Engineer: The target is a DUF357 domain-containing protein, and the binder is a nanobody, numbered sequentially along its chain.

Target: MDEKTRIEKDIIMFEENIKHINKKMLTNRQKKIVELASQYYEDTKYYTKKKDYFTAFGCVNYAHGLLDVILQTTTQRDEPYES

Starting nanobody: DVQLVESGGGLVQAGGSLRLSCAASGFTLSDYNMYWGRQAPGKGREWVSGISWFDGRTAYASSVKGRFTISRDNAKNTLYLQMNNLKPEDTALYYCVKSTLATFVPLGDDADYYYWGQGTQVTVSS

Structure prediction before any mutation:
């Protein structure tokens, strides 16, 4: 899988994951973190368009990291491991 | 909605000073990379200065470095440009610019990633 294709998959995954954010459940600090994640997601698209895939890959991973922390600590869903 | 309202422009003699202001609404100014850009008569848009959301570090075009200072007042949600030792070459329409990008780079002209205000005119006479 080439760098562009991998980055585009990560872009799509970010777009899907952000739908799970319930902004009404976030503190102001958490909202700022989600906004920062969204900015790095925009950077990812920007650098992909410029064919700077090294920078784009860094941006998309950082965006996912920020969003993942928010999702793991604030969502109301727990998927039990039980059946 | 995002709104950027520039003010403080005017006519000034060479060697003089002006302070531009940009009142921002619809967003928290300190969450974004913010810039001043300008457009001189008969020329394209030119970046002037920027301030990083991350740590407040500043950057300047070589033509204004040492004479201009970008700053912000987060309590007033306002961006400033202090312009000292003004030259006729500084005559331009000055714009406040919001970036959607986290990476702090010189201001680009890609409309998809920047929101430009309407501008305030600065005219420097000889």
């Amino acid at each position: 899988m080439d760098e562009k294709t991998r980055i585009e998959k990560d872009i799509i995954m970010f777009e899907e994951n952000i739908k799970h954010i319930n902004k009404k459940m976030l503190t102001n600090r958490q909202k700022k973190i989600v906004e920062l994640a969204s900015q790095y997601y925009e950077d990812t698209k920007y650098y992909t368009k410029k064919k700077d895939y090294f920078t784009a890959f860094g941006c998309v991973n950082y965006a996912h990291g920020l969003l993942d922390v928010i999702l793991q600590t604030t969502t109301q869903r727990d998927e039990p491991y039980e059946s | 909605d995002v709104q950027l309202v520039e003010s403080g422009g005017g006519l000034v003699q060479a060697g003089g000073s002006l302070r531009l202001s940009c009142a921002a609404s619809g967003f928290t100014l300190s969450d974004y990379n913010m810039y001043w850009g300008r457009q001189a008569p008969g020329k394209g848009r030119e970046w002037v200065s920027g301030i990083s959301w991350f740590d407040g570090r500043t950057a300047y075009a070589s033509s204004v470095k040492g004479r201009f200072t970008i700053s912000r007042d987060n309590a007033k949600n306002t961006l400033y440009l202090q312009m000292n030792n003004l030259k006729p070459e500084d005559t331009a329409l000055y714009y406040c610019v919001k970036s959607t990008l986290a990476t702090f780079v010189p201001l680009g002209d890609d409309a998809d990633y920047y929101y430009w205000g309407q501008g305030t005119q600065v005219t420097v006479s000889s």

Where does it sit?

Analyst: On a helical surface that mixes charged and aromatic side chains. In CDR1, binder D31 pairs with target K32, and binder Y32 hydrogen-bonds to target E35. In CDR2, W53 rests on target L36. In CDR3, L101, A102 and T103 gather around target D43, while D110 pairs with target K49 and Y113 lies against target Y46. All structures and outcomes here are computed by a model, and none is measured in a lab.

Engineer: What does the first round's swap, T28K in CDR1, do?

Analyst: Predicted affinity decreases. Binder T28 only grazes target K32, and the variant has no reliable pose. Repulsion between the two lysines is a plausible cause.

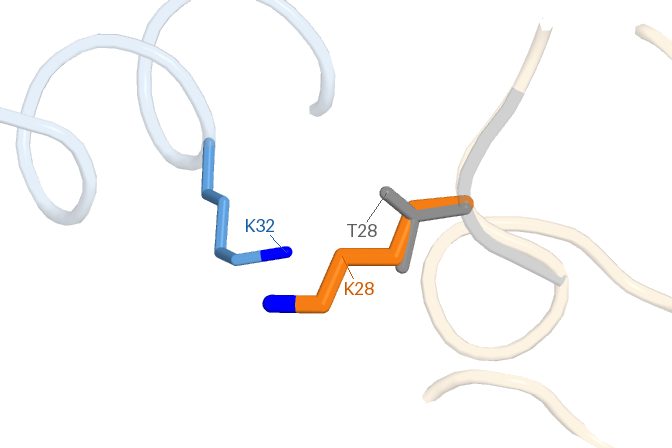
T28K overlaid on the earlier pose near target K32, with the old side chain gray, the new one orange and the target blue. Throughout, dashed lines are the polar contacts of just the one model drawn; the text goes by what most predictions agree on, which may be fewer bonds.

Engineer: And A102G with D110S, both in CDR3?

Analyst: The pair is computed to be unfavorable, and the model cannot place it confidently. Glycine removes the methyl that sits against target Q39 and Y40, while serine gives up the charge facing target K49. Either loss could matter.

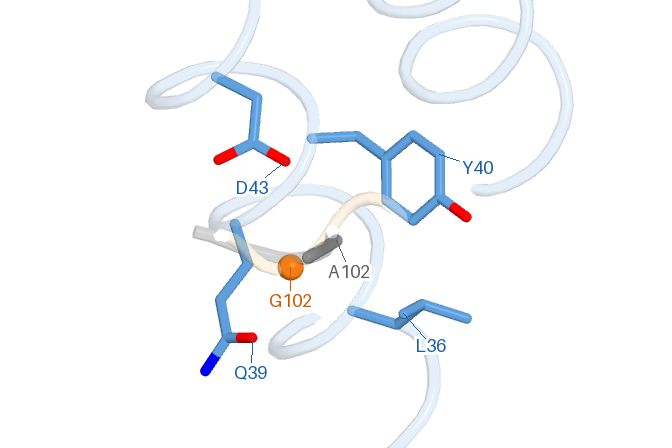
A102G beside target L36, Q39, Y40 and D43.

Engineer: What about Y32K in CDR1 with T103R in CDR3?

Analyst: That design is less likely to bind, by the model. Its pose is uncertain. The swaps remove a ring lying on target E35 and Q39 and a hydroxyl bonded to target D43. Long positive side chains may be poor substitutes, even near acids.

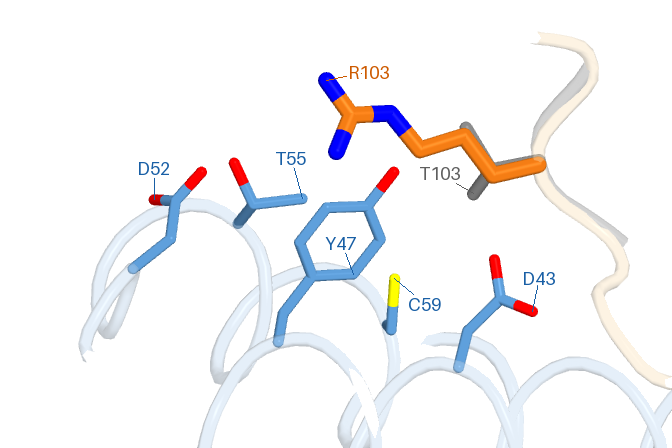
T103R overlaid on the earlier pose, near target D43 and Y47.

Engineer: Round four is G108D, in CDR3.

Analyst: Predicted affinity increases sharply, making this the current lead. Glycine has no steady contact, whereas aspartate hydrogen-bonds to target Y46 and forms a salt bridge with target K50. Binder D112 also picks up target K49, and binder Y113 settles against target E42 and K45. An acidic loop appears to suit this lysine-rich patch.

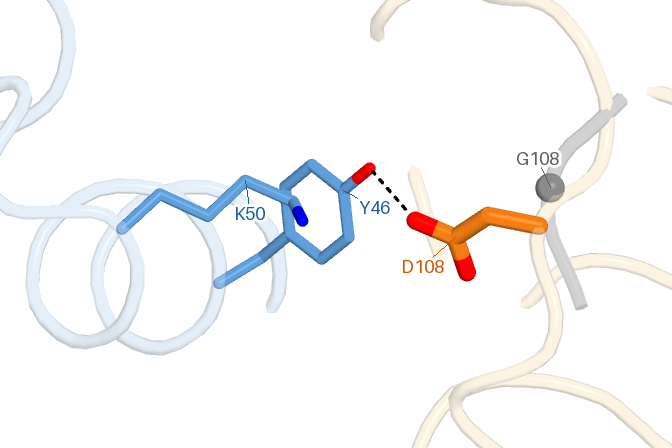
G108D with target Y46 and K50.

Engineer: How does L101I in CDR3 compare with that lead?

Analyst: Predicted affinity is essentially unchanged, so the lead keeps leucine. Both isomers nestle against target E42, D43 and Y46, suggesting that either shape supplies enough hydrophobic surface.

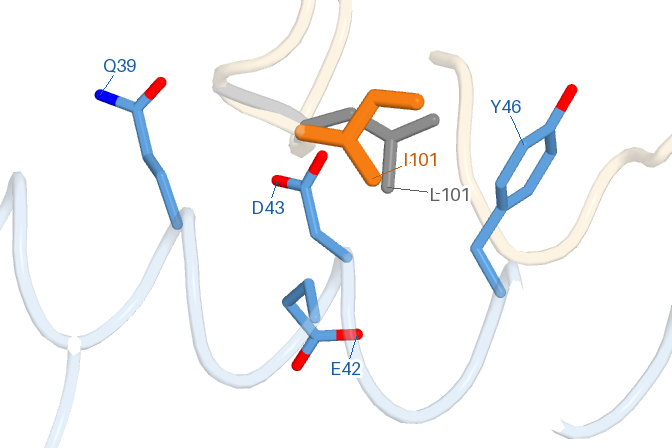
L101I among target Q39, E42, D43 and Y46.

Engineer: And D110S alone?

Analyst: It is computed to be neutral and is not kept. The salt bridge to target K49 goes, and serine merely brushes target Y46. Binder D112 may cover that lysine well enough. This casts suspicion on A102G in round two, though that design lacked D108.

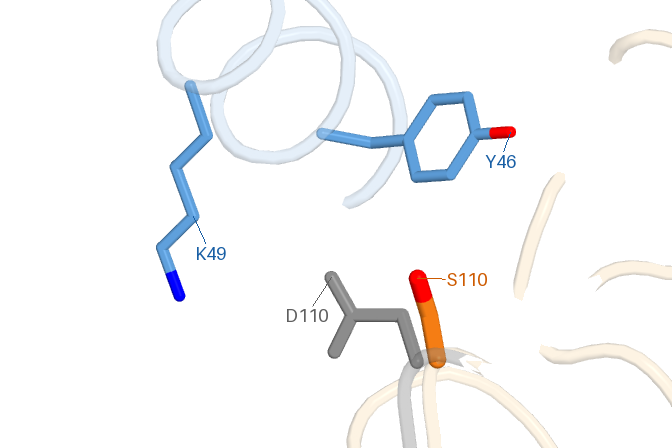
D110S near target Y46 and K49.

Engineer: Next comes T103R with Y113H, both in CDR3.

Analyst: Together they are computed to be unfavorable. Arginine keeps the backbone hydrogen bond to target D43 and still leans on target Y47, but threonine's side-chain bond is gone. The smaller histidine ring loses target K45 and shifts its hydrogen bond from the backbone of target Y46 to that of E42. The cost cannot be divided between them.

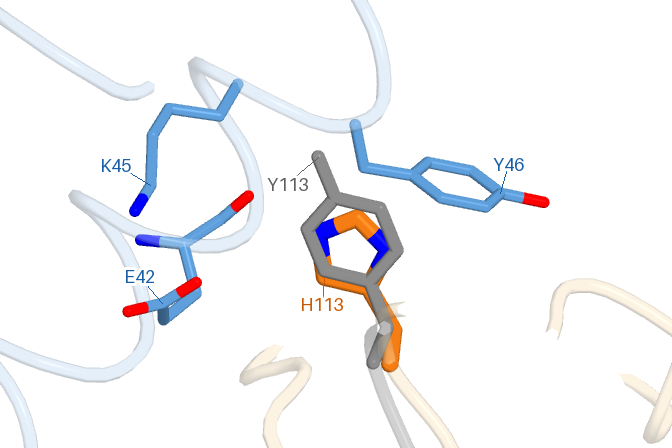
Y113H beside target E42, K45 and Y46.

Engineer: What happens with D31T in CDR1 and F54N in CDR2?

Analyst: The design is much more likely to bind, by the model, and becomes the current lead. Threonine trades the salt bridge with target K32 for contact with target E35, keeping the backbone bond to target Q39. Binder T103 switches its side-chain bond from target D43 to Y47. Neither residue at binder position 54 touches the target steadily.

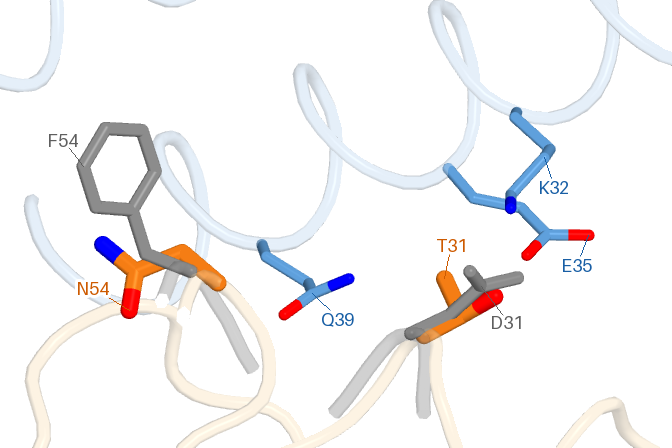
D31T and F54N, with target K32, E35 and Q39.

Engineer: And reversing one of them, with T31D?

Analyst: Predicted affinity holds level, and T31 stays. The salt bridge to target K32 returns without apparent benefit. That points to F54N as the source of the previous gain, although its contacts offer no explanation.

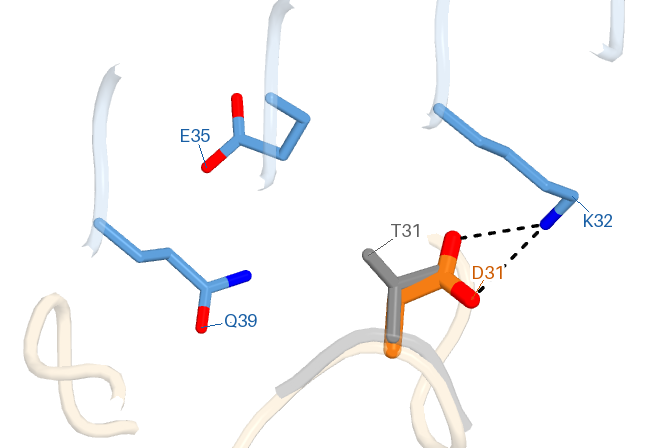
T31D near target K32, E35 and Q39.

Engineer: Round ten combines T31K and A102H.

Analyst: This is computed to be strongly unfavorable, with no dependable pose. Histidine may be too bulky where alanine fits against target Q39 and Y40, and the new lysine may repel target K32. Neither effect is isolated.

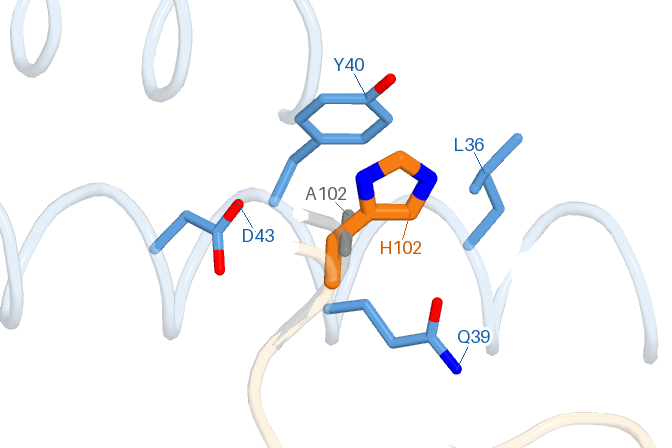
A102H beside target L36, Q39, Y40 and D43.

Engineer: What about T31R with L101I?

Analyst: Predicted affinity decreases. Yet arginine adds a salt bridge to target E35, a hydrogen bond to target N28 and contact with target K32, while isoleucine keeps leucine's partners. Since L101I was neutral in an earlier lead, arginine is the likelier cause. Its extra contacts may not repay the cost of pinning a long, charged chain beside a lysine.

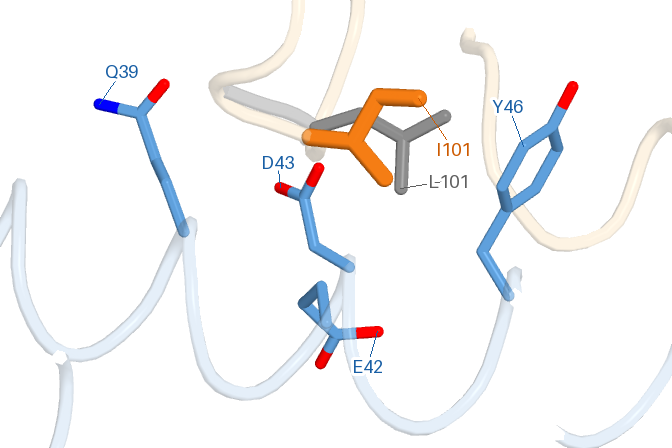
L101I with target Q39, E42, D43 and Y46.

Engineer: And L101A with D110N?

Analyst: The variant is far less likely to bind, by the model, which finds no convincing placement. Alanine probably cannot fill leucine's space against target E42, D43 and Y46. Asparagine loses the charge facing target K49, but serine was tolerated there, so I suspect L101A more.

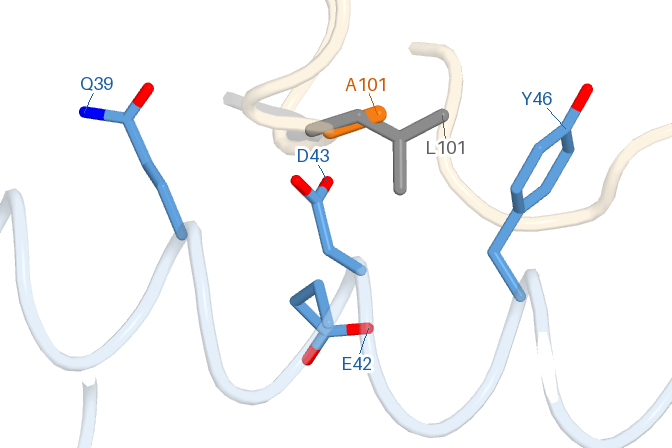
L101A overlaid on the earlier pose, among target Q39, E42, D43 and Y46.

Engineer: How do L101F and Y113I fare?

Analyst: Predicted affinity decreases steeply, and the pose is again unresolved. Phenylalanine may crowd the space leucine occupies. Isoleucine removes a ring that rests on target K45 and Y46, along with its hydrogen bond to the Y46 backbone. Either could contribute.

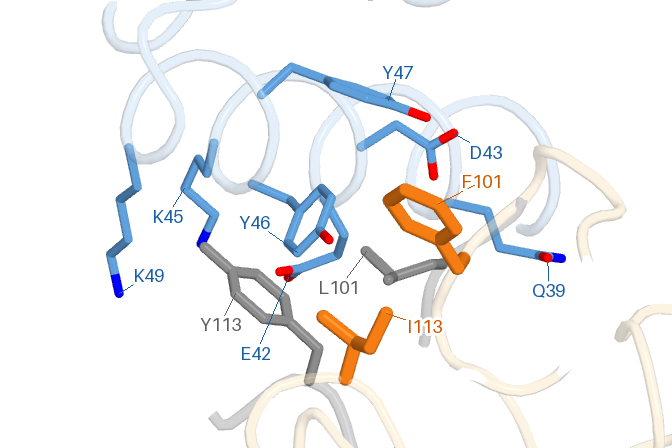
L101F and Y113I, with target residues including E42, D43, K45 and Y46.

Engineer: Then T100A with Y113L, both in CDR3?

Analyst: The computed effect is neutral, so the lead stands. Threonine and alanine alike only skim target Q39 and E42. Leucine retains contact with target Y46 but loses K45 and the hydrogen bond. Binder D108 loses its bond to target Y46, and binder D112 its bridge to target K49, perhaps offset by closer CDR1 contact with target K32 and E35.

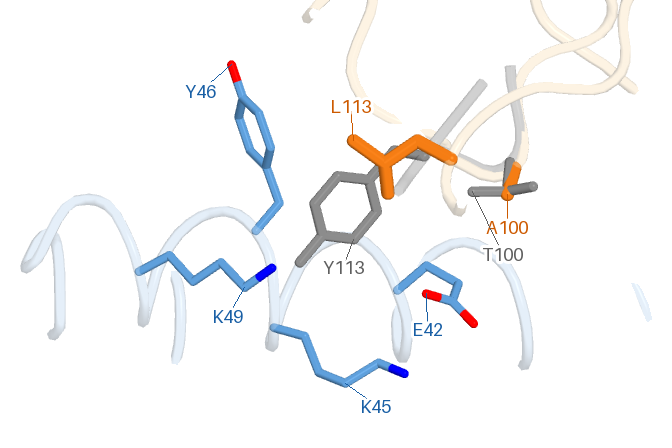
Y113L and T100A, with target E42, K45, Y46 and K49.

Engineer: What does Y113S do alone?

Analyst: It is about as likely to bind as the lead, by the model, and is not adopted. Serine scarcely reaches target Y46, but binder D110 now lies against that ring and binder T100 against target E42. The binder's tyrosine seems dispensable.

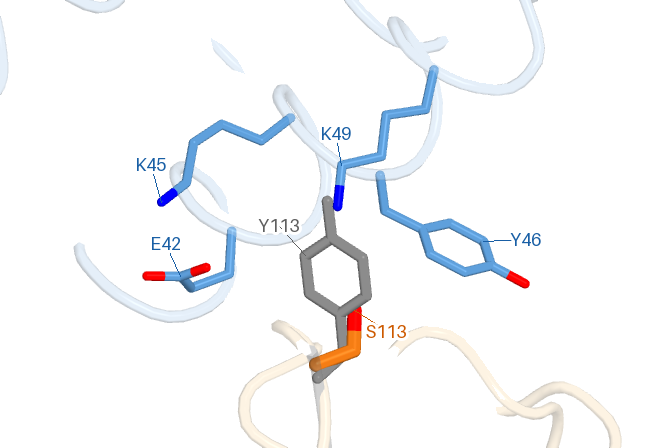
Y113S near target E42, K45, Y46 and K49.

Engineer: And Y113M?

Analyst: Methionine is computed to be unfavorable. It touches target Y46 without tyrosine's hydrogen bond, and the links from binder D108 to target Y46 and binder D112 to target K49 disappear. The leucine variant loses those too without penalty, so they do not fully explain the decline.

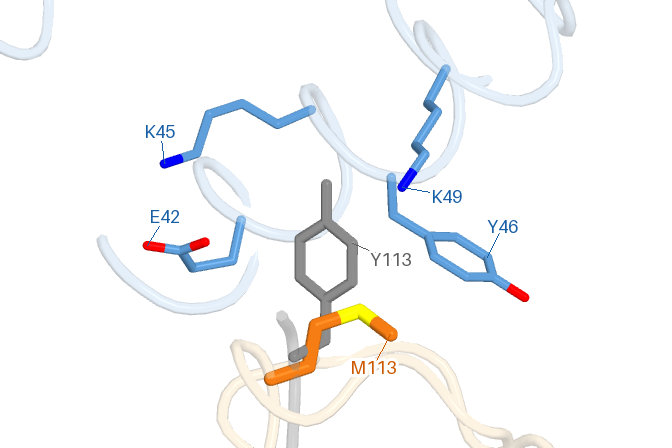
Y113M beside target E42, K45, Y46 and K49.

Engineer: Round seventeen pairs N54S in CDR2 with D112E in CDR3.

Analyst: Predicted affinity hardly moves, and neither swap is kept. Serine, like asparagine, makes no lasting contact. Glutamate preserves the charge but only grazes target K45 and K49, so aspartate's salt bridge to K49 looks optional while binder D110 remains.

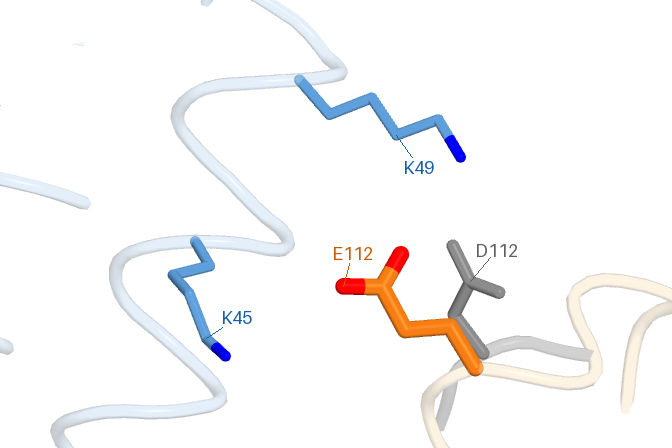
D112E near target K45 and K49.

Engineer: What about V105P with Y113S, both in CDR3?

Analyst: The combination is computed to be favorable and becomes the current lead. Valine only brushes target Y46 and Y47, whereas proline sits against the Y46 ring, which serine barely reaches. Binder T103 also regains its side-chain bond to target D43. Because Y113S alone was neutral, proline probably drives the gain, perhaps by stiffening the loop as well.

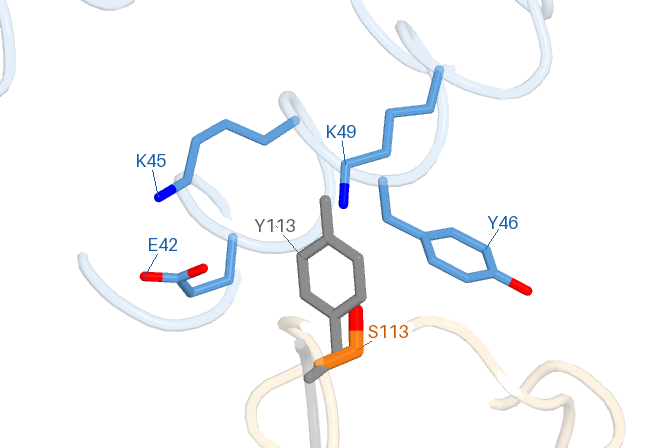
Y113S with target E42, K45, Y46 and K49.

Engineer: And T31S on that lead?

Analyst: The model finds it just as likely to bind, so threonine stays. Both residues bond to target Q39 through the backbone, which needs no particular side chain.

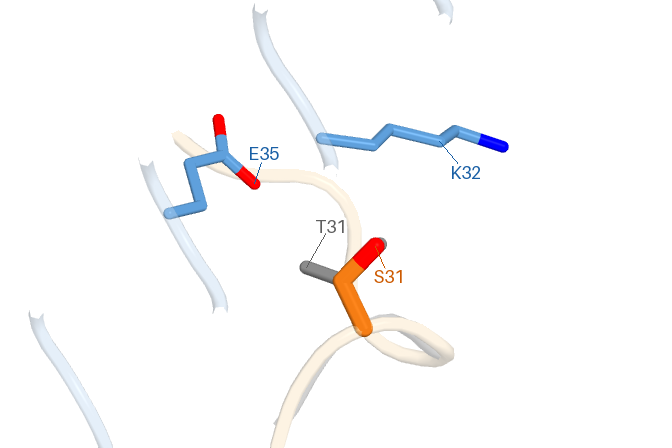
T31S near target K32 and E35.

Engineer: Which design comes out best overall?

Analyst: The round eighteen lead, carrying D31T, F54N, V105P, G108D and Y113S. Its modelled interface is confident, and it is much more likely to bind than the start, by the model.

Final nanobody: DVQLVESGGGLVQAGGSLRLSCAASGFTLSTYNMYWGRQAPGKGREWVSGISWNDGRTAYASSVKGRFTISRDNAKNTLYLQMNNLKPEDTALYYCVKSTLATFPPLDDDADSYYWGQGTQVTVSS

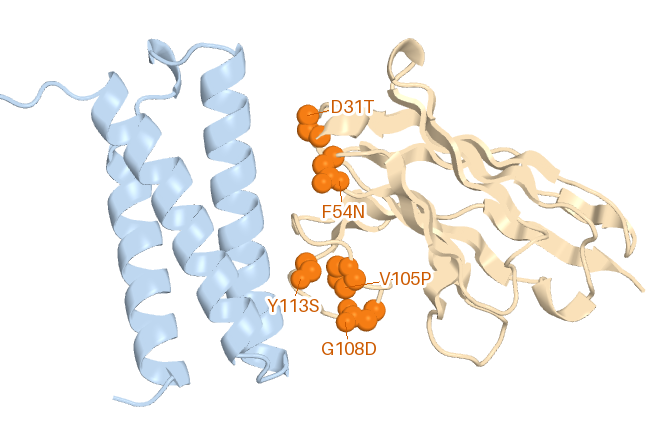
The final complex, with the target pale blue, the binder pale orange and the changed side chains as orange spheres.

Engineer: So what does this target want from a binder?

Analyst: The predictions favor a closely fitted CDR3 around target D43 and Y46. That means leucine or isoleucine at binder position 101, alanine at 102, threonine at 103 for hydrogen bonds, and proline at 105 against the Y46 ring. They also favor acids facing the target's lysines, above all D108 toward K50, while D110 and D112 at K49 each seem replaceable. Binder Y32 and W53 hold the other end, on target E35 and L36. Position 31 accepts threonine, serine or aspartate, and 54 does better small and polar despite making no steady contact.

The predictions disfavor lysine at binder position 28 and methionine at 113, where serine suffices. With less certainty, since these swaps came in pairs, they argue against long positive side chains at 31, 32 or 103, and against shrinking or enlarging 101 and 102.